Biochemist: Our target is a bacterial cupin type-2 domain-containing protein: MDITLAGARPTRRAPKEHFTGTVLQDPINMAPAPARLNVSRVSFEPGARTNWHHHPLGQTLYVISGVGRVQTKGGPVQEIRPGDTVWIPPNEVHWHGASPGNSMCHIAMQEALDGVFSTWLDPVSDADYNAPLG

The starting antibody Fv, numbered sequentially along each chain, is: VH: QVQLVQSGAEVKKPGASVKVSCKASGYTFTDYWMHWVRQAPGQGLEWIGYIDPWFNAAYYNQKFKNRVTMTRDTSTSTAYMELSRLRSEDTAVYYCARLEDGITVSPYYKVIWGQGTTLTVSS VL: DIQMTQSPSSLSASVGDRVTITCKASQSLDNLEVKGLNWYQQKPGKAPKLLIYAASKLQSGVPSRFSGSGSGTDFTLTISPVQAEDFATYYCQQSLRYPITFGAGTKLELK

Predicted starting complex, target first:
Amino acid sequence: MDITLAGARPTRRAPKEHFTGTVLQDPINMAPAPARLNVSRVSFEPGARTNWHHHPLGQTLYVISGVGRVQTKGGPVQEIRPGDTVWIPPNEVHWHGASPGNSMCHIAMQEALDGVFSTWLDPVSDADYNAPLG
Amino acid sequence: QVQLVQSGAEVKKPGASVKVSCKASGYTFTDYWMHWVRQAPGQGLEWIGYIDPWFNAAYYNQKFKNRVTMTRDTSTSTAYMELSRLRSEDTAVYYCARLEDGITVSPYYKVIWGQGTTLTVSS
Amino acid sequence: DIQMTQSPSSLSASVGDRVTITCKASQSLDNLEVKGLNWYQQKPGKAPKLLIYAASKLQSGVPSRFSGSGSGTDFTLTISPVQAEDFATYYCQQSLRYPITFGAGTKLELK
């Protein structure tokens, strides 16, 4: 059993190739083989969000703080709040991030399929991001 | 400037091990995966595996799974690949490369290769 | 594993020619609307250089005489017009699944 202290986890700035705005990531766990689980904590400044993307085995988000937004491509933008769990099915194109006026922090959990966690697409446009809430 | 600088050429006997280093500079080392690829003389390219230096987690091509170990040192921004139980077929140039971490359409994607490390395995 | 079959294995051309190199994957490389296919150039003693990613997208700093096309299992790299510095070996590479796999290469030689 290994306990990792909070101060021993290096925070990184999420790469601009996959995110809009300021996003910070903290590593929680990457389970050693044969397990495939990857877990991170992701903090979004107001207006910050992922690109459109999908996961071969899906993704679970658990909101810790703030006010967030999620959208499946072709669906409405939906608001998420602390305590909410978001399940995104395998290969479903989506994005998630903070609301325009509030930051947001969530846990992200996904499994690898043959070493692949994610496929990253284009940035989410301001028009899509600011679409009316559903 | 972004670059990957690899350790020098190695000559080994069958059954030995080799550890190749790859020092990154000009970017934040933990932000990107590091891949290892080899090329036997006169042949094409063969992927060995990747390491995520942020999580310190590796994924190996099944062909090498029991002979390869990928590690890193974040204090020196250096990735390492160790290959054990060497055979003459392991004679190749070994590259580290910052490749994509999946599929991306981002125009900001930037691929960087090390200069290569020549390994010769001979009796 | 996804096998990558590249043709021709070698090709002779003159400066100014249009050349076409093909790559066939054993499985579709489409991931929804995204295509996991890259093209590399390699000169002797040098590391590979990325030319095309996502089947058709030109890497920064690569001349527009290089273009990529295709979908599914069939992909094409076109060089038009060929320049003196283009004589090299070209590899296709799939990035849809691990292990990453490469074509066997196409050597482009001066006629």

How does it sit?

Structural biologist: Heavy-chain W54 and F55 lie around target P27, heavy-chain Y32 hydrogen-bonds to target E17, and heavy-chain I103 pairs backbones with target W120. Heavy-chain Y59 and light-chain Y98 cover target D114 to V116. All structures and binding effects here are model predictions, so experiments might disagree.

Biochemist: The first trial makes heavy-chain V to I at position 105, with light-chain L to V at 37 and Y to F at 98. Does predicted binding weaken or strengthen?

Structural biologist: It weakens. Heavy-chain I105 keeps target L121 but loses D122. Light-chain F98, lacking the hydroxyl, adds target D114, while light-chain 37 makes no lasting contact either way. No clear cause emerges, and the start remains the incumbent.

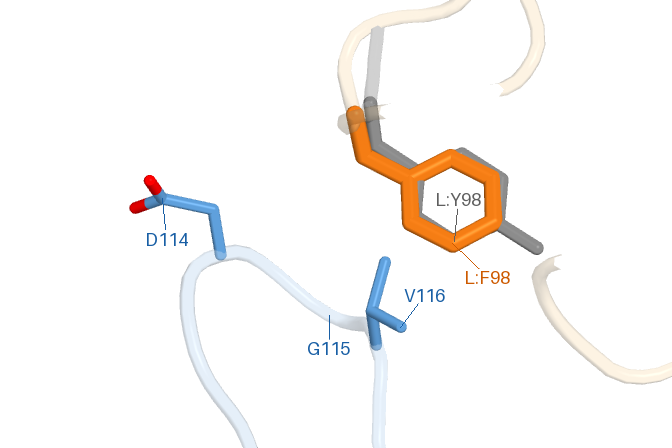
Light-chain Y to F at position 98, old side chain gray and new orange, with target D114, G115 and V116 in blue. Each close-up shows one of several predicted models, with close polar atoms joined by dashes; some don't hold up in repeat predictions, and the text doesn't count them.

Biochemist: What's the verdict on heavy-chain Y to H at position 32 and Y to S at 59, with light-chain N to T at 31?

Structural biologist: Unfavorable: much weaker predicted binding. The smaller heavy-chain residues let go of target E17, D114 and G115, and light-chain 31 loses its hydrogen bond to target T119. Lost reach is a plausible cause.

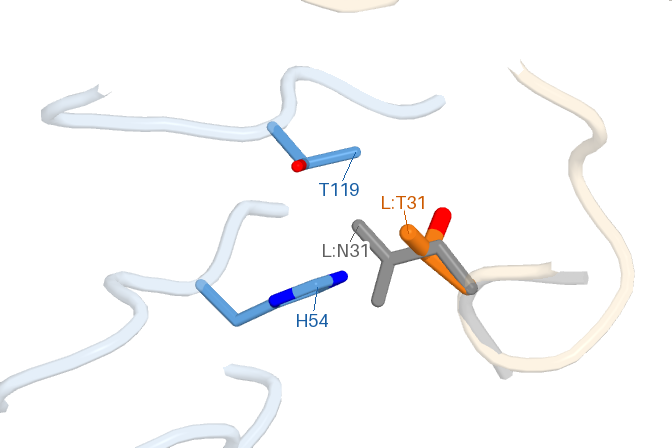
Light-chain N to T at position 31, with target H54 and T119.

Biochemist: Is heavy-chain Y to R at position 59, with I to Q at 103, favorable?

Structural biologist: It's predicted to be neutral, so the incumbent stays. Heavy-chain Q103 preserves the backbone bond to target W120, which needs no particular side chain. Heavy-chain R59 keeps target G115 but drops D114, which the light chain picks up, perhaps compensating.

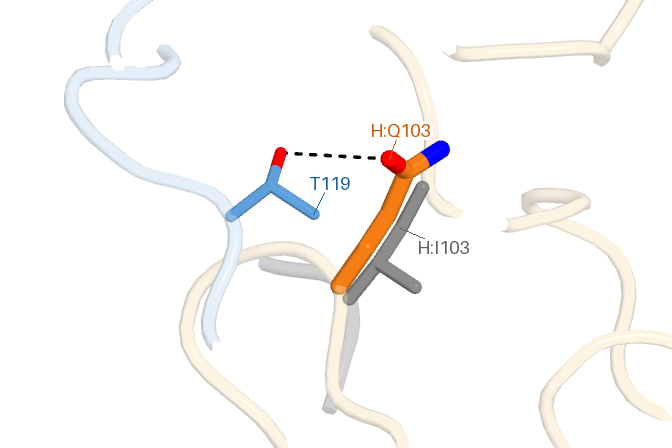
Heavy-chain I to Q at position 103, with target T119.

Biochemist: Tighter or looser after heavy-chain Y to R at position 108 and light-chain N to Y at 31?

Structural biologist: Looser, as modelled. Light-chain Y31 trades target T119 for H54, P56 and N91. Heavy-chain R108 loses target K16, and light-chain E33's salt bridge to target K73 disappears, possibly outweighing the gains.

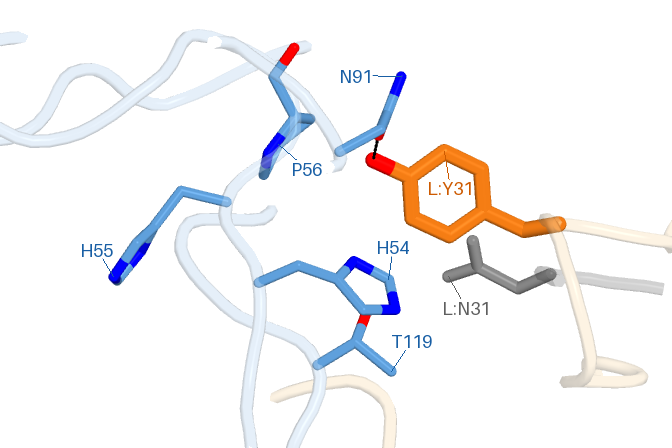
Light-chain N to Y at position 31, with target H54, P56, N91 and T119.

Biochemist: Do heavy-chain W to Y at position 33, D to Q at 101 and Y to D at 108 make a weaker binder?

Structural biologist: Yes, weaker by prediction. Heavy-chain Y33 only grazes target F117, and heavy-chain 101 stays peripheral. Heavy-chain D108 loses target K16 and E17; the latter may repel its carboxylate.

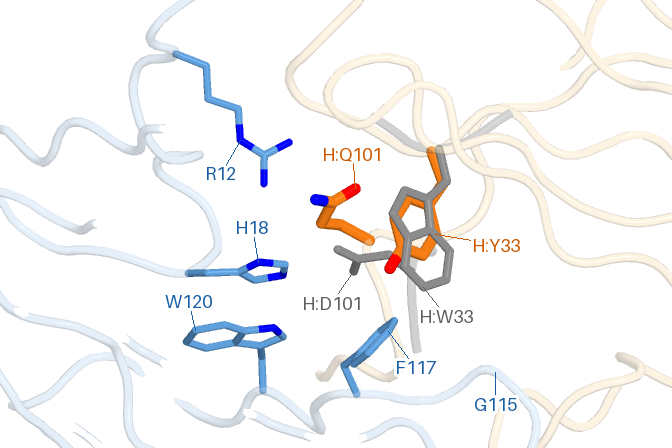
Heavy-chain D to Q at position 101 and W to Y at 33, with target H18, F117 and W120.

Biochemist: Does heavy-chain W to Y at position 33, with F to W at 55, weaken or strengthen predicted binding?

Structural biologist: It strengthens it, and both substitutions enter the incumbent. Heavy-chain W55 meets the same target residues, P27, N29, M30 and N38, perhaps covering them more fully with its larger ring. Yet contact with target F117 fades and hydrogen bonds to P10 and W120 go, so the contacts don't settle why.

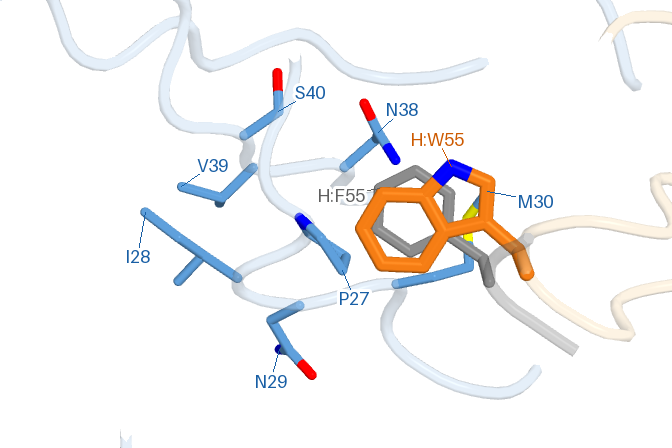
Heavy-chain F to W at position 55, with target P27, N29, M30 and N38.

Biochemist: What's the verdict on heavy-chain E to P at position 100 and D to T at 101, with light-chain E to I at 33?

Structural biologist: Unfavorable: far weaker computed binding. Both heavy-chain positions have little prior contact, whereas light-chain I33 cannot keep the salt bridge to target K73. That may matter, but the variant can't be placed reliably.

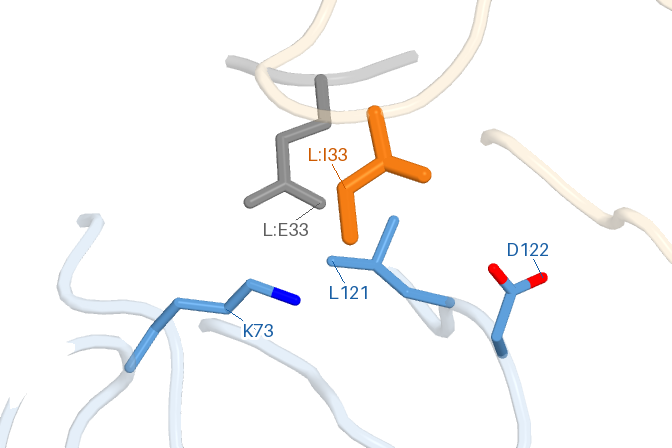
Light-chain E to I at position 33, with target K73, L121 and D122.

Biochemist: Is heavy-chain V to K at position 105, with light-chain Y to V at 98, favorable?

Structural biologist: No, it's predicted to be strongly unfavorable. The light chain gives up a ring lying against target G115 and V116, and heavy-chain 105, disengaged in the incumbent, gains a charge. With the resulting pose uncertain, either explanation is speculative.

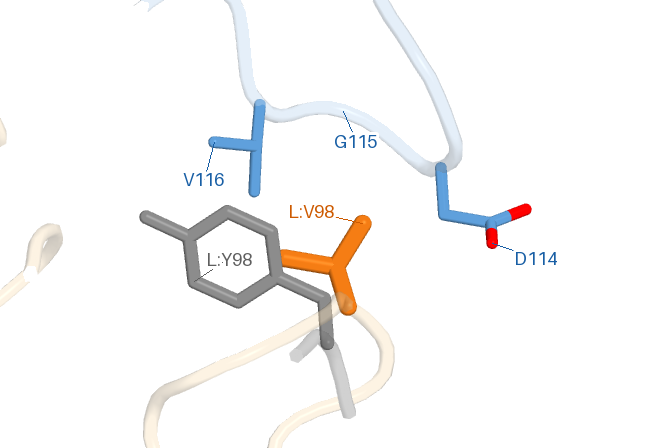
Light-chain Y to V at position 98, with target D114, G115 and V116.

Biochemist: Tighter or looser after heavy-chain T to W at position 30 and Y to I at 33?

Structural biologist: Looser, by prediction. Heavy-chain W30 keeps the backbone bond to target R12 and adds contact with P10, while heavy-chain I33 loses a faint touch on target F117. Contacts mostly increase, so they don't explain this.

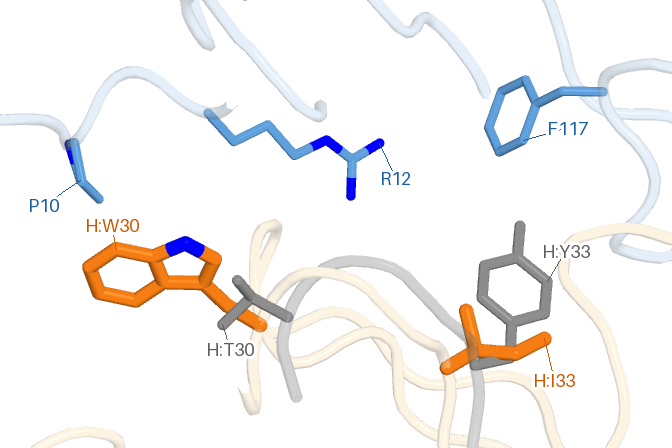
Heavy-chain T to W at position 30 and Y to I at 33, with target P10, R12 and F117.

Biochemist: Do heavy-chain L to T at position 99, E to P at 100 and T to S at 104 make a weaker binder?

Structural biologist: No, a stronger one as modelled, and all three carry forward. Heavy-chain 100, previously detached, now rests against target E17 and H18. Heavy-chain 104 goes from brushing target W120 to hydrogen-bonding with H18, which heavy-chain D101 also engages. Heavy-chain 99 stays out of contact. Proline may shape the loop while removing a negative charge near target E17, though no trial isolates it.

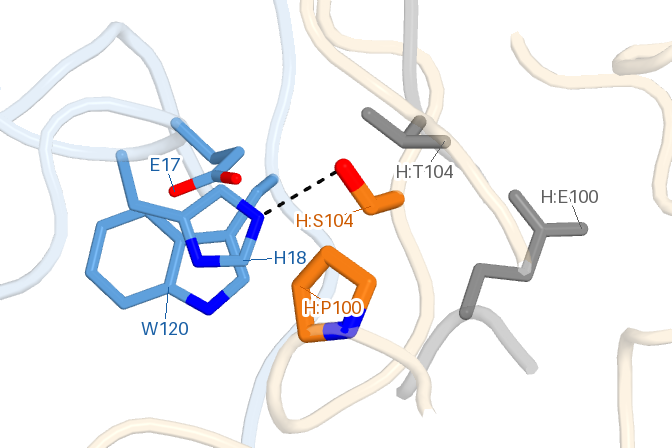
Heavy-chain T to S at position 104 and E to P at 100, with target E17, H18 and W120.

Biochemist: Does heavy-chain W to F at position 55, with S to I at 104, weaken or strengthen predicted binding?

Structural biologist: It weakens it greatly. Heavy-chain F55 misses target I28, which the incumbent's tryptophan reaches. Heavy-chain I104 touches target H18 and W120 but has no hydroxyl to bond with H18. Either loss could matter.

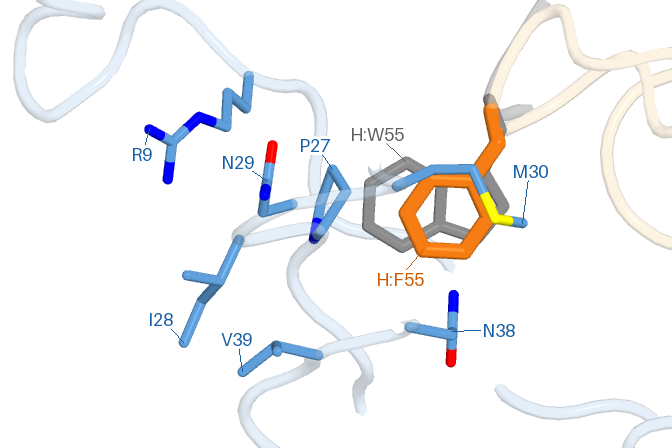
Heavy-chain W to F at position 55, with target P27, I28, N29, M30 and N38.

Biochemist: What's the verdict on heavy-chain P to Y at position 100, D to V at 101 and P to I at 107?

Structural biologist: Unfavorable: weaker expected binding. Heavy-chain Y100 retains target E17 and H18, but heavy-chain V101 loses the H18 hydrogen bond, and heavy-chain 107 loosens from target D122 and P123. Replacing both prolines may also unsettle the loop.

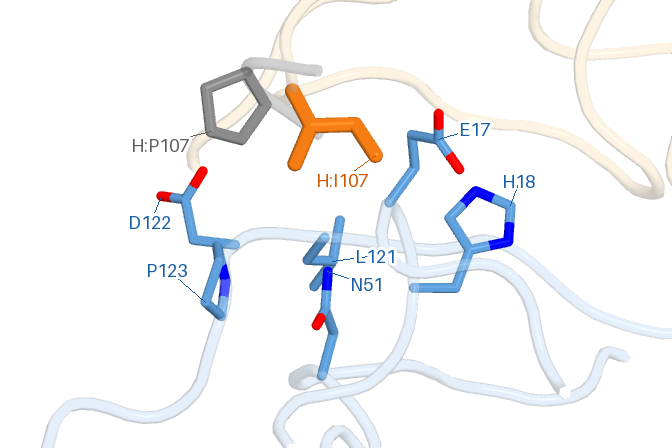
Heavy-chain P to I at position 107, with target E17, D122 and P123.

Biochemist: Are heavy-chain D to T at position 101 and P to A at 107, with light-chain N to L at 31, favorable?

Structural biologist: Yes, predicted favorable, making a new incumbent. Heavy-chain T101 still bonds to target H18, now through its backbone. Heavy-chain 107 shifts from target D122 and P123 to E17, joined by heavy-chain K110. Light-chain 31 remains marginal. Shedding another negative charge may ease the approach to target E17.

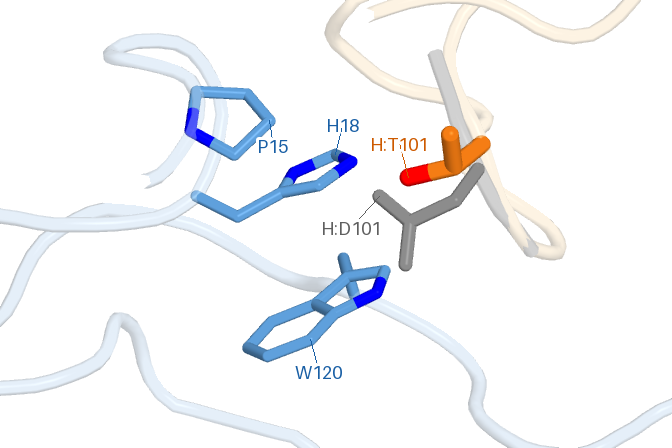
Heavy-chain D to T at position 101, with target P15, H18 and W120.

Biochemist: Tighter or looser after heavy-chain Y to R at position 59 and A to K at 107, with light-chain Y to W at 98?

Structural biologist: Much looser, as computed. Heavy-chain R59 and light-chain W98 gain hydrogen bonds to the target backbone but surrender packing against D114 and V116, respectively. Heavy-chain Y50 loses its bond to target G115, and heavy-chain K107 only skims target E17. The new bonds seemingly can't repay the disturbed fit.

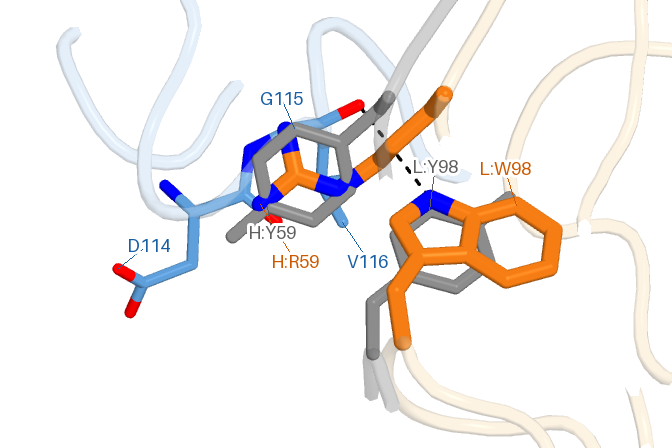
Light-chain Y to W at position 98 and heavy-chain Y to R at 59, with target D114, G115 and V116.

Biochemist: Which design is best overall?

Structural biologist: The one carrying heavy-chain Y33, W55, T99, P100, T101, S104 and A107 with light-chain L31, predicted to bind far better than the start: VH: QVQLVQSGAEVKKPGASVKVSCKASGYTFTDYYMHWVRQAPGQGLEWIGYIDPWWNAAYYNQKFKNRVTMTRDTSTSTAYMELSRLRSEDTAVYYCARTPTGISVSAYYKVIWGQGTTLTVSS VL: DIQMTQSPSSLSASVGDRVTITCKASQSLDLLEVKGLNWYQQKPGKAPKLLIYAASKLQSGVPSRFSGSGSGTDFTLTISPVQAEDFATYYCQQSLRYPITFGAGTKLELK

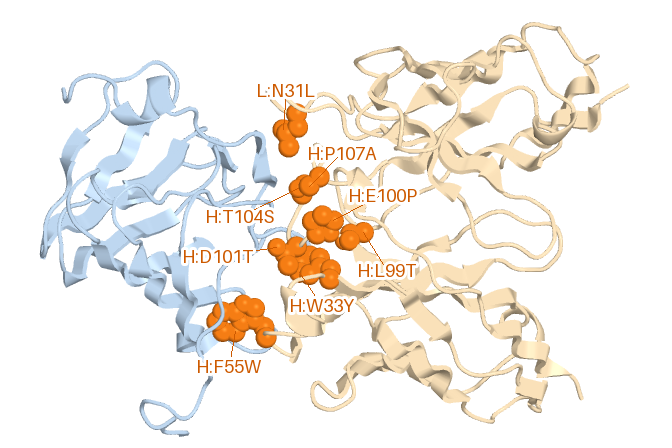
The final complex, target pale blue and binder pale orange, with side chains that differ from the start as orange spheres.

Biochemist: What does this target want from a binder?

Structural biologist: The predictions favor large aromatics at heavy-chain 54 and 55, against target P10 to R12 and the P27 and M30 patch. They favor keeping tyrosines at heavy-chain 32, beside target E17, and at heavy-chain 50 and 59 and light-chain 98, around target G115. In the heavy-chain third loop, they prefer compact, uncharged residues at 100, 101, 104 and 107, with backbone bonds from 101 to target H18 and from 103 to target S118 and W120. Heavy-chain K110 supplies a salt bridge to target E17.

Since substitutions come in groups, individual preferences are inferences. Still, the predictions argue against replacing light-chain Y98, shrinking heavy-chain Y32, W55 or Y59, charging heavy-chain 108, or putting a bulky hydrophobic residue at heavy-chain 104.